# Side-chain substitutions in a minibinder against a bacterial ASCH domain

The target is a bacterial ASCH domain-containing protein, and the binder is a 68-residue miniprotein.

Target sequence: MSALDIPEIVRAQMMNPLFIPLKTEYFDSFADGSKREELRVYGPRWNEKTCPVGRKVTLSKGYGKRHRMAGIVTKFKRQHGETFGSTYQAAILECYGTLDIWIACIQVKLEKQGNING

Starting binder sequence: QFTRQDVVDIYLHVLDENGGKPVSRVEDPENGISLYLRDGTLELRDRDGNVVTLSPEEVEAVREMYRQ

Predicted complex (target, then binder):
Amino acid sequence: MSALDIPEIVRAQMMNPLFIPLKTEYFDSFADGSKREELRVYGPRWNEKTCPVGRKVTLSKGYGKRHRMAGIVTKFKRQHGETFGSTYQAAILECYGTLDIWIACIQVKLEKQGNING
Amino acid sequence: QFTRQDVVDIYLHVLDENGGKPVSRVEDPENGISLYLRDGTLELRDRDGNVVTLSPEEVEAVREMYRQ
Repeated sequence: MSALDIPEIVRAQMMNPLFIPLKTEYFDSFADGSKREELRVYGPRWNEKTCPVGRKVTLSKGYGKRHRMAGIVTKFKRQHGETFGSTYQAAILECYGTLDIWIACIQVKLEKQGNING
Repeated sequence: QFTRQDVVDIYLHVLDENGGKPVSRVEDPENGISLYLRDGTLELRDRDGNVVTLSPEEVEAVREMYRQ
């Protein structure tokens, strides 16, 4: 990508922020920097059109507004459940009942520290 | 205060979690939030008793966005 590819990034930045509600454990892991990628079921909500590089992201502790962090999509890939390591496969099976499923891997970079060190 | 866009964002996530199927009630007790779908109208009620609604037309539009 070069500076001449600015239109795609500008277009992504003009979209409403992508809302990613997270369980507290995973939200806190993003906040402390140990987690930089979210895994969701690839589909209508999580795909190349909804998660373009440059789109703003709102990471949220559940559906509330008390604990949110702003970020940006820095990378997106689609990965089949059978290709993950055993720990991730166990989580995929627990959540979705099958490894024959495509996973949206959404890399997010935080724009700002929140008011909470966490 | 939740905006109508907040409710749209939340409902899209609820639809995704349930494979696109209608869900009549969703609770987020940690945040004191409930969503209710009744007669096609979606209602978000917060901890303070504030209510934000989506009309049946808006609810169907969100479902269509999900099905895209």

The target's site combines strand residues, including Phe19, Pro21 and Arg40, with two loops, one bearing Pro44, Arg45 and Trp46 and the other running from Gly62 to Arg66. All structures and binding effects described here are inferred by computation, not observed. Each variant is built on the baseline, the best design up to that point, and compared with it. Substitutions always refer to the binder.

## p.His13Phe

His13, in the binder's first helix, packs against target Pro21 and Tyr63 and hydrogen-bonds to Arg40 and Tyr63. In the p.His13Phe variant, predicted recognition of the target is poorer. The new ring touches target Pro21, Arg40, Trp46 and Tyr63 but forms neither hydrogen bond, and binder Val14 loses contact with Tyr63. Packing apparently cannot replace polar bonding here.

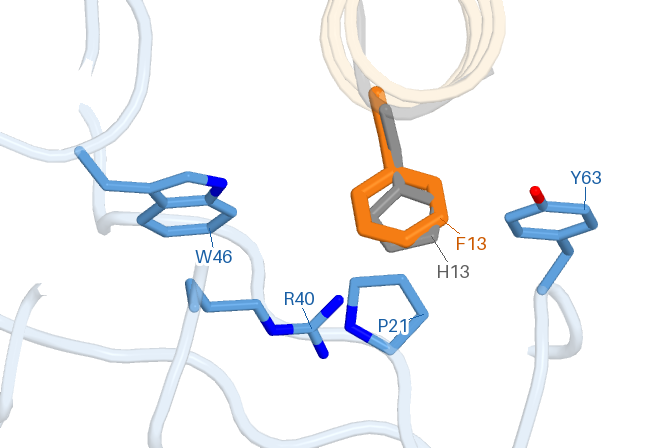
Substitution p.His13Phe beside target Pro21, Arg40, Trp46 and Tyr63, with the old side chain gray, the new one orange and target residues blue. Here and below, any dashes link polar atoms that lie close in one sampled model; some don't hold up in repeat predictions, and the text doesn't count them.

## p.Asn31Tyr

Binder Asn31 lies in a loop against target Gly64. Variant p.Asn31Tyr is classed by the prediction as affinity-lowering. Its placement is uncertain, but a bulky ring may fit poorly so near the target's backbone.

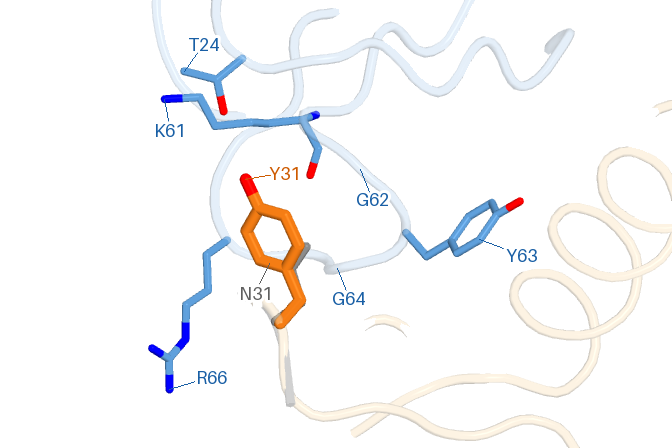
Substitution p.Asn31Tyr with the target's Lys61 to Gly64 segment, Thr24 and Arg66.

## p.Phe2Glu, p.Ile10Val and p.Leu12Ile

Phe2, in the binder's N-terminal loop, rests on target Gly64 and Lys65. In the first helix, Ile10 contacts target Phe19 and Tyr63, and Leu12 contacts Arg45. The computed affinity conferred by these substitutions trails that of the baseline by far. No reliable arrangement emerges; reduced hydrophobic packing is plausible, but no single change can be blamed.

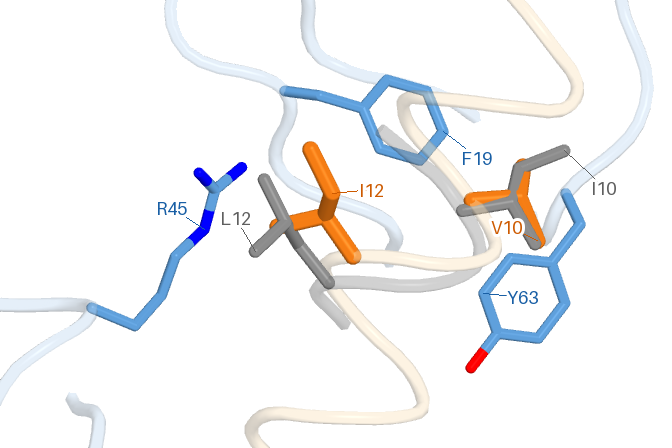
Substitutions p.Ile10Val and p.Leu12Ile with target Phe19, Arg45 and Tyr63.

## p.Ile10Phe

Binder Ile10, which packs against target Phe19 and Tyr63, now changes alone. The binder carrying p.Ile10Phe is predicted to underperform the baseline severely. It cannot be placed with confidence, perhaps because the space beside these rings suits the shape of isoleucine specifically.

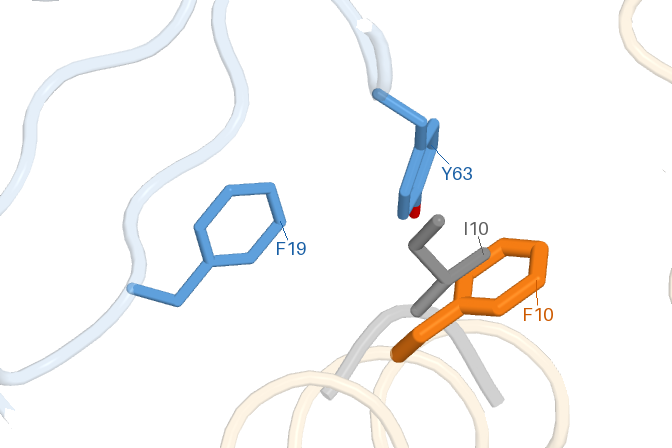
Substitution p.Ile10Phe with target Phe19 and Tyr63.

## p.Phe2Tyr, p.His13Arg and p.Asp28Ser

Binder Phe2 covers target Gly64 and Lys65, while His13 bonds to target Arg40 and Tyr63. Asp28, in the binder's first strand, touches target Tyr63 and hydrogen-bonds to its backbone. This variant is expected to bind far less avidly than the baseline. Its geometry is unresolved. Arginine could be repelled by target Arg40, and serine may be too short for the backbone bond, but these effects are not separated.

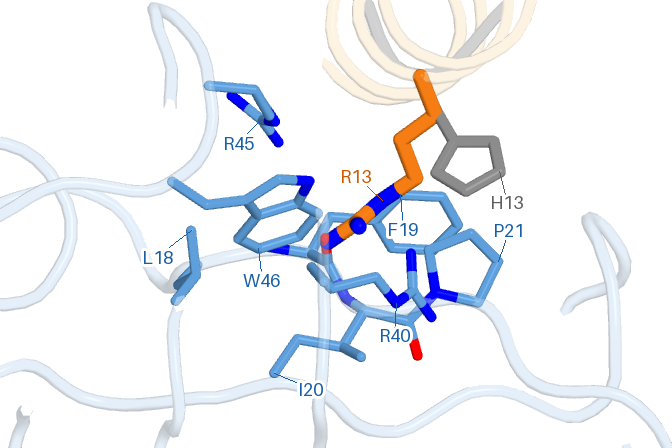
Substitution p.His13Arg superimposed on the baseline pose, near target Phe19, Pro21, Arg40, Arg45 and Trp46.

## p.Leu12Asp

Leu12, in the binder's first helix, leans against target Arg45. Upon p.Leu12Asp, the complex is predicted to form more readily, and this variant becomes the baseline. Asp12 makes a salt bridge with that arginine, suggesting that charge pairing serves better than nonpolar contact alone. Elsewhere, binder His13, Val26 and Glu30 gain contacts with target Arg45, Tyr63 and Thr24, respectively, while binder Asp28 and Asn31 lose packing against Tyr63 and Gly64.

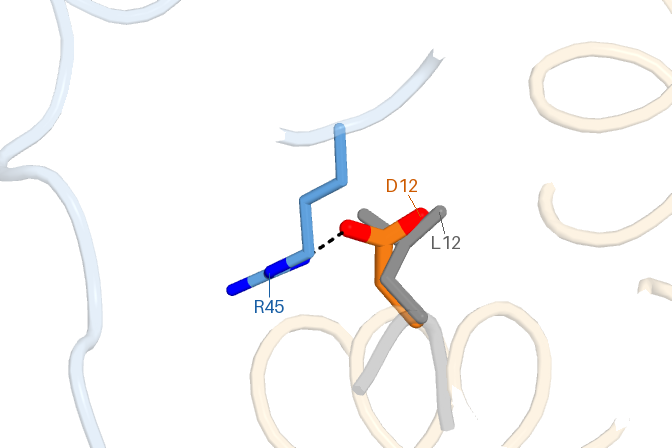
Substitution p.Leu12Asp with target Arg45.

## p.Ile33Val

Ile33, in the binder's second strand, packs against target Tyr63. In the p.Ile33Val variant, modelled recognition is better, and valine is carried forward. It touches the same tyrosine, so the contacts do not explain the gain; the smaller side chain may simply fit more easily.

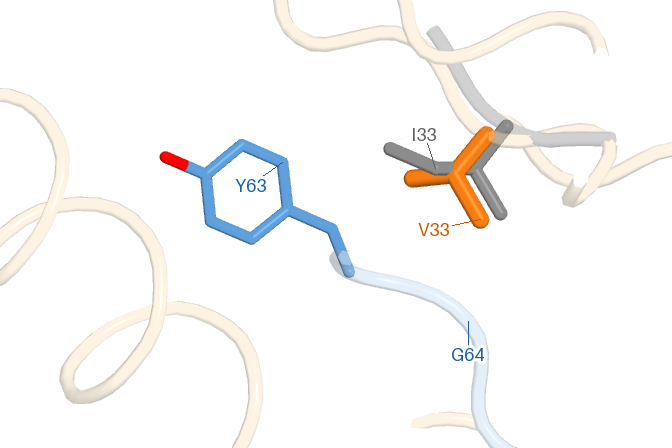
Substitution p.Ile33Val with target Tyr63 and Gly64.

## p.Asp28Trp

Binder Asp28 still hydrogen-bonds to the backbone of target Tyr63. Variant p.Asp28Trp is computed to be strongly affinity-lowering. No dependable model of the complex results. Tryptophan removes the carboxylate that accepts this bond and may also crowd the target's loop.

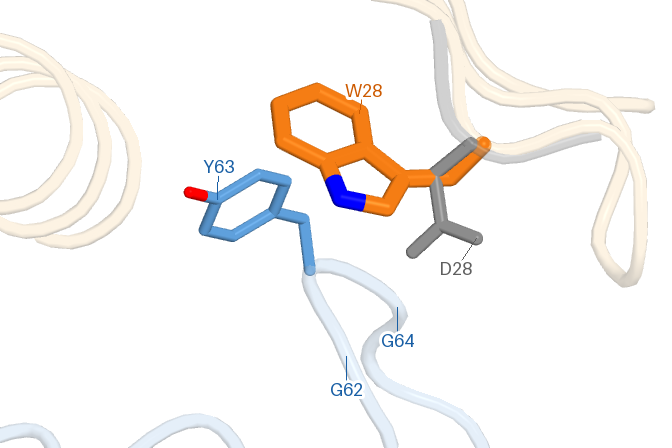
Substitution p.Asp28Trp superimposed on the baseline pose, beside target Gly62, Tyr63 and Gly64.

## p.Asp9Asn, p.Val14Ile and p.Val33Ile

Asp9, in the binder's first helix, touches target Phe19, while binder Val14 and Val33 both meet target Tyr63. The predicted affinity of this combination falls far below that of the baseline, and its binding mode is uncertain. Two added methyl groups might overfill the space around the tyrosine, although the lost charge at position 9 could also contribute.

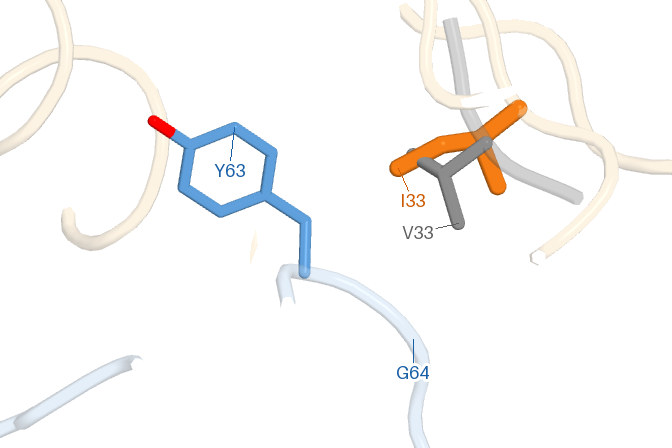
Substitution p.Val33Ile with target Tyr63 and Gly64.

## p.His13Asp, p.Asp16Ser and p.Asn31Glu

Binder His13 packs against target Pro21, Arg45 and Tyr63 and bonds to Arg40 and Tyr63. Asp16, on the same helix, touches target Arg45 and hydrogen-bonds to Trp46, while binder Asn31 only grazes the target's Lys61 to Gly64 segment. The binder carrying all three substitutions outperforms the baseline in predicted binding and replaces it.

Asp13 keeps the packing and the tyrosine bond while forming a salt bridge with target Arg40, and Ser16 preserves its predecessor's contacts. Glu31 packs against target Gly64 and pairs with Arg66, to which binder Glu30 gains a backbone hydrogen bond. Binder Asp6 loses its packing against target Lys65 and its salt bridge with Arg68. The new charge pairs plausibly explain the gain, though credit belongs to the set.

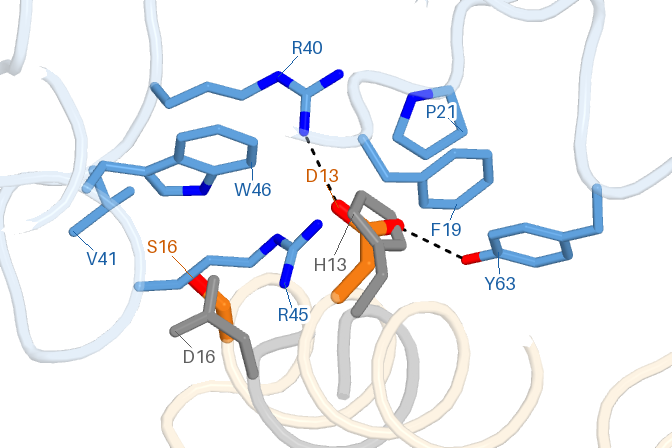
Substitutions p.His13Asp and p.Asp16Ser among target Pro21, Arg40, Arg45, Trp46 and Tyr63.

## p.Phe2Leu, p.Glu31Gln and p.Arg47Asn

Binder Phe2 contacts target Gly64 and Lys65, and Glu31 touches Gly64 and pairs with target Arg66, near which the binder's loop residue Arg47 places a like charge. This variant is expected to bind much less avidly than the baseline.

Leu2 reaches only target Lys65, and Gln31 trades its salt bridge for hydrogen bonds to the target backbone at Lys61, Gly64 and Arg66. Asn47 scarcely meets target Arg66, which now pairs with binder Asp48. Binder Asp13 loses packing against target Tyr63, and Glu30 loses its backbone bond. Together, these losses seem to outweigh any relief of repulsion.

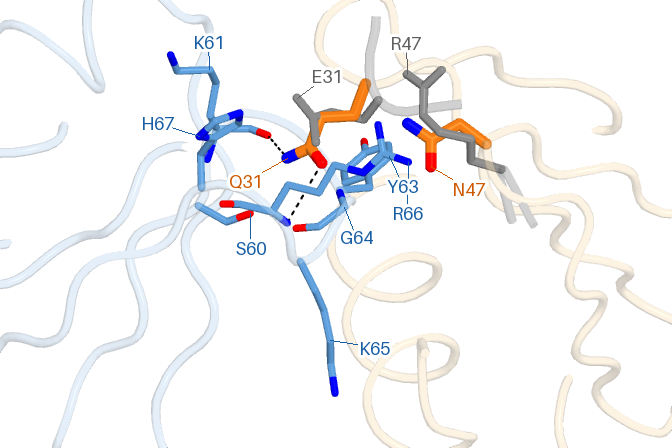
Substitutions p.Glu31Gln and p.Arg47Asn with target residues Ser60, Lys61 and Tyr63 to His67.

## p.Phe2Glu

Binder Phe2, lying across target Gly64 and Lys65, is here replaced alone. Upon p.Phe2Glu, the modelled complex forms less readily, and the baseline stands. Glutamate touches only the lysine and makes no salt bridge, and a new hydrogen bond from binder Glu17 to target Tyr96 does not compensate. The phenyl ring probably covers the glycine better.

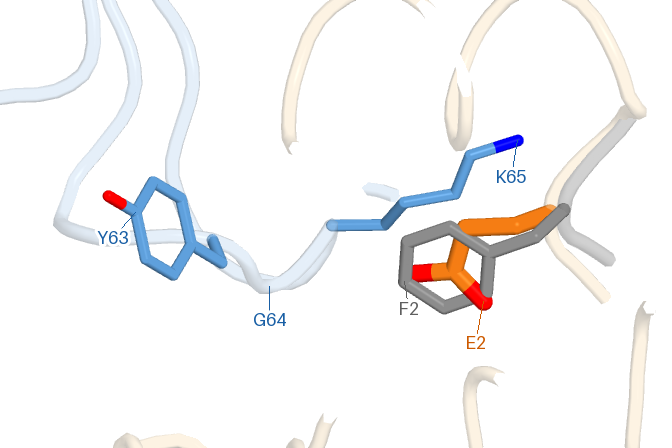
Substitution p.Phe2Glu with target Tyr63, Gly64 and Lys65.

## p.Glu30Asp

The binder's loop residue Glu30 hydrogen-bonds to target Thr24 and makes a backbone bond with Arg66. In the p.Glu30Asp variant, predicted recognition is essentially intact, and the baseline is retained. The shorter side chain loses the threonine while the backbone bond persists, suggesting that the threonine contact contributes little.

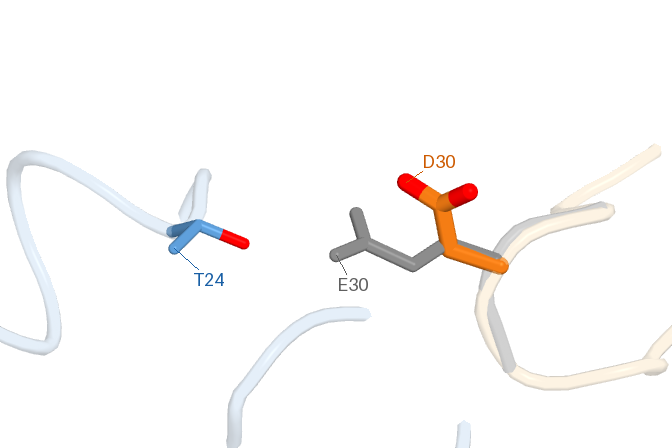
Substitution p.Glu30Asp with target Thr24.

## p.Glu31Arg

Binder Glu31 rests on target Gly64 and forms a salt bridge with Arg66. Variant p.Glu31Arg is predicted to be sharply affinity-lowering. Arginine instead touches target Gly62, and both the salt bridge and the backbone bond of binder Glu30 disappear. A positive charge probably suits this basic loop poorly.

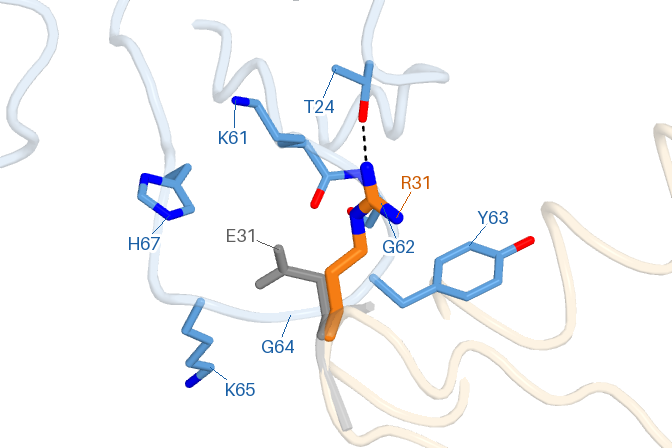
Substitution p.Glu31Arg with target Thr24, Lys61 to Lys65, and His67.

## p.Val26Met, p.Asp28Val and p.Glu31Leu

Val26, in the binder's first strand, only brushes target Tyr63; Asp28 bonds to that tyrosine's backbone, and Glu31 pairs with target Arg66. The computed affinity conferred by these substitutions lags far behind the baseline's. No trustworthy placement is found. Nonpolar side chains can supply neither polar interaction, a likely cause, although the individual effects are unknown.

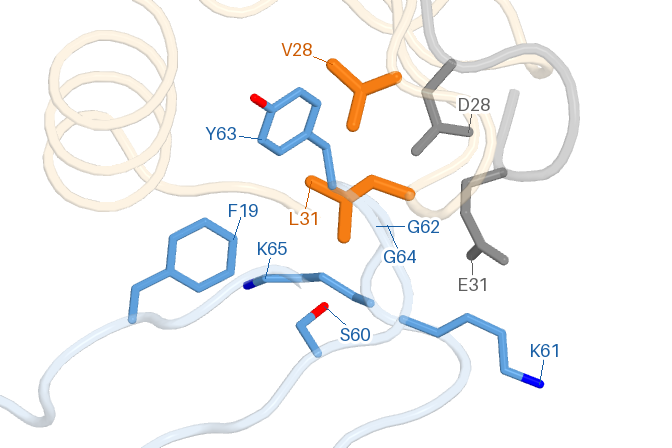
Substitutions p.Asp28Val and p.Glu31Leu superimposed on the baseline pose, near target Phe19 and Ser60 to Lys65.

## p.Asp13Glu

Binder Asp13 packs against target Pro21, Arg45 and Tyr63, pairs with Arg40 and hydrogen-bonds to Tyr63. The binder carrying p.Asp13Glu roughly matches the baseline in predicted binding and is not adopted. Glutamate loses the tyrosine packing but keeps both polar interactions, so the carboxylate appears to matter more than chain length.

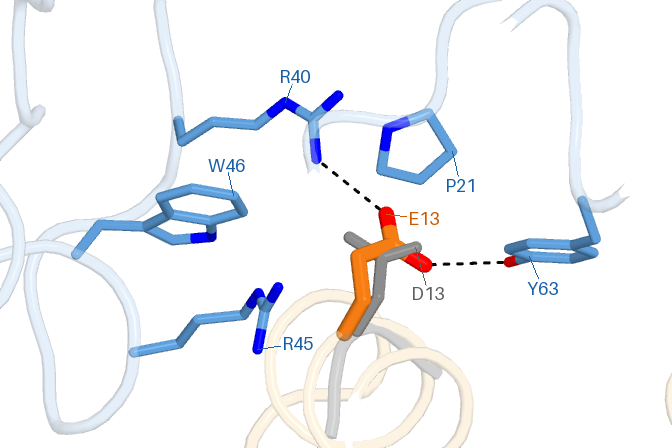
Substitution p.Asp13Glu with target Pro21, Arg40, Arg45, Trp46 and Tyr63.

## The resulting design and its interface

The best design carries p.Leu12Asp, p.His13Asp, p.Asp16Ser, p.Asn31Glu and p.Ile33Val. It is predicted to bind far better than the starting design, with a confidently modelled interface.

Final binder sequence: QFTRQDVVDIYDDVLSENGGKPVSRVEDPEEGVSLYLRDGTLELRDRDGNVVTLSPEEVEAVREMYRQ

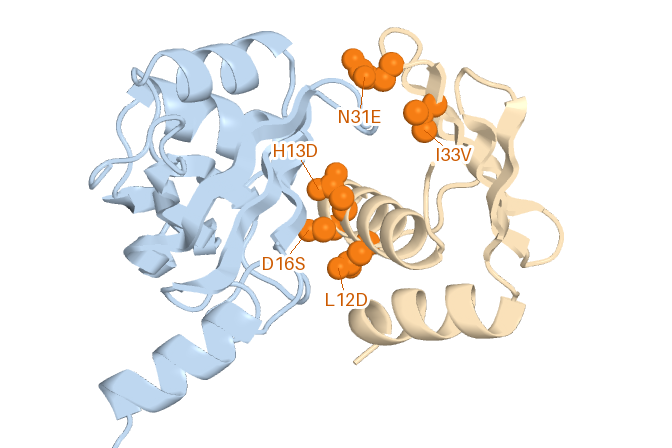
The whole final complex, with the target pale blue, the binder pale orange and side chains that differ from the start as orange spheres.

The predictions favor acidic binder residues facing the target's arginines: aspartate at position 12 for Arg45, aspartate or glutamate at 13 for Arg40, and glutamate at 31 for Arg66. They also favor closely fitted nonpolar side chains, with Ile10, Val14 and Val33 around target Tyr63 and Phe2 over Gly64 and Lys65. Binder Asp28 is best kept for its bond to the target backbone, while Ser16 suffices to bond with target Trp46 and position 30 accepts either acid.

The models disfavor aromatic replacements at binder positions 10, 13, 28 and 31, glutamate at 2 and positive charge at 31. Arginine at 13 and extra bulk at 14 also look unpromising, although they appear only alongside other substitutions.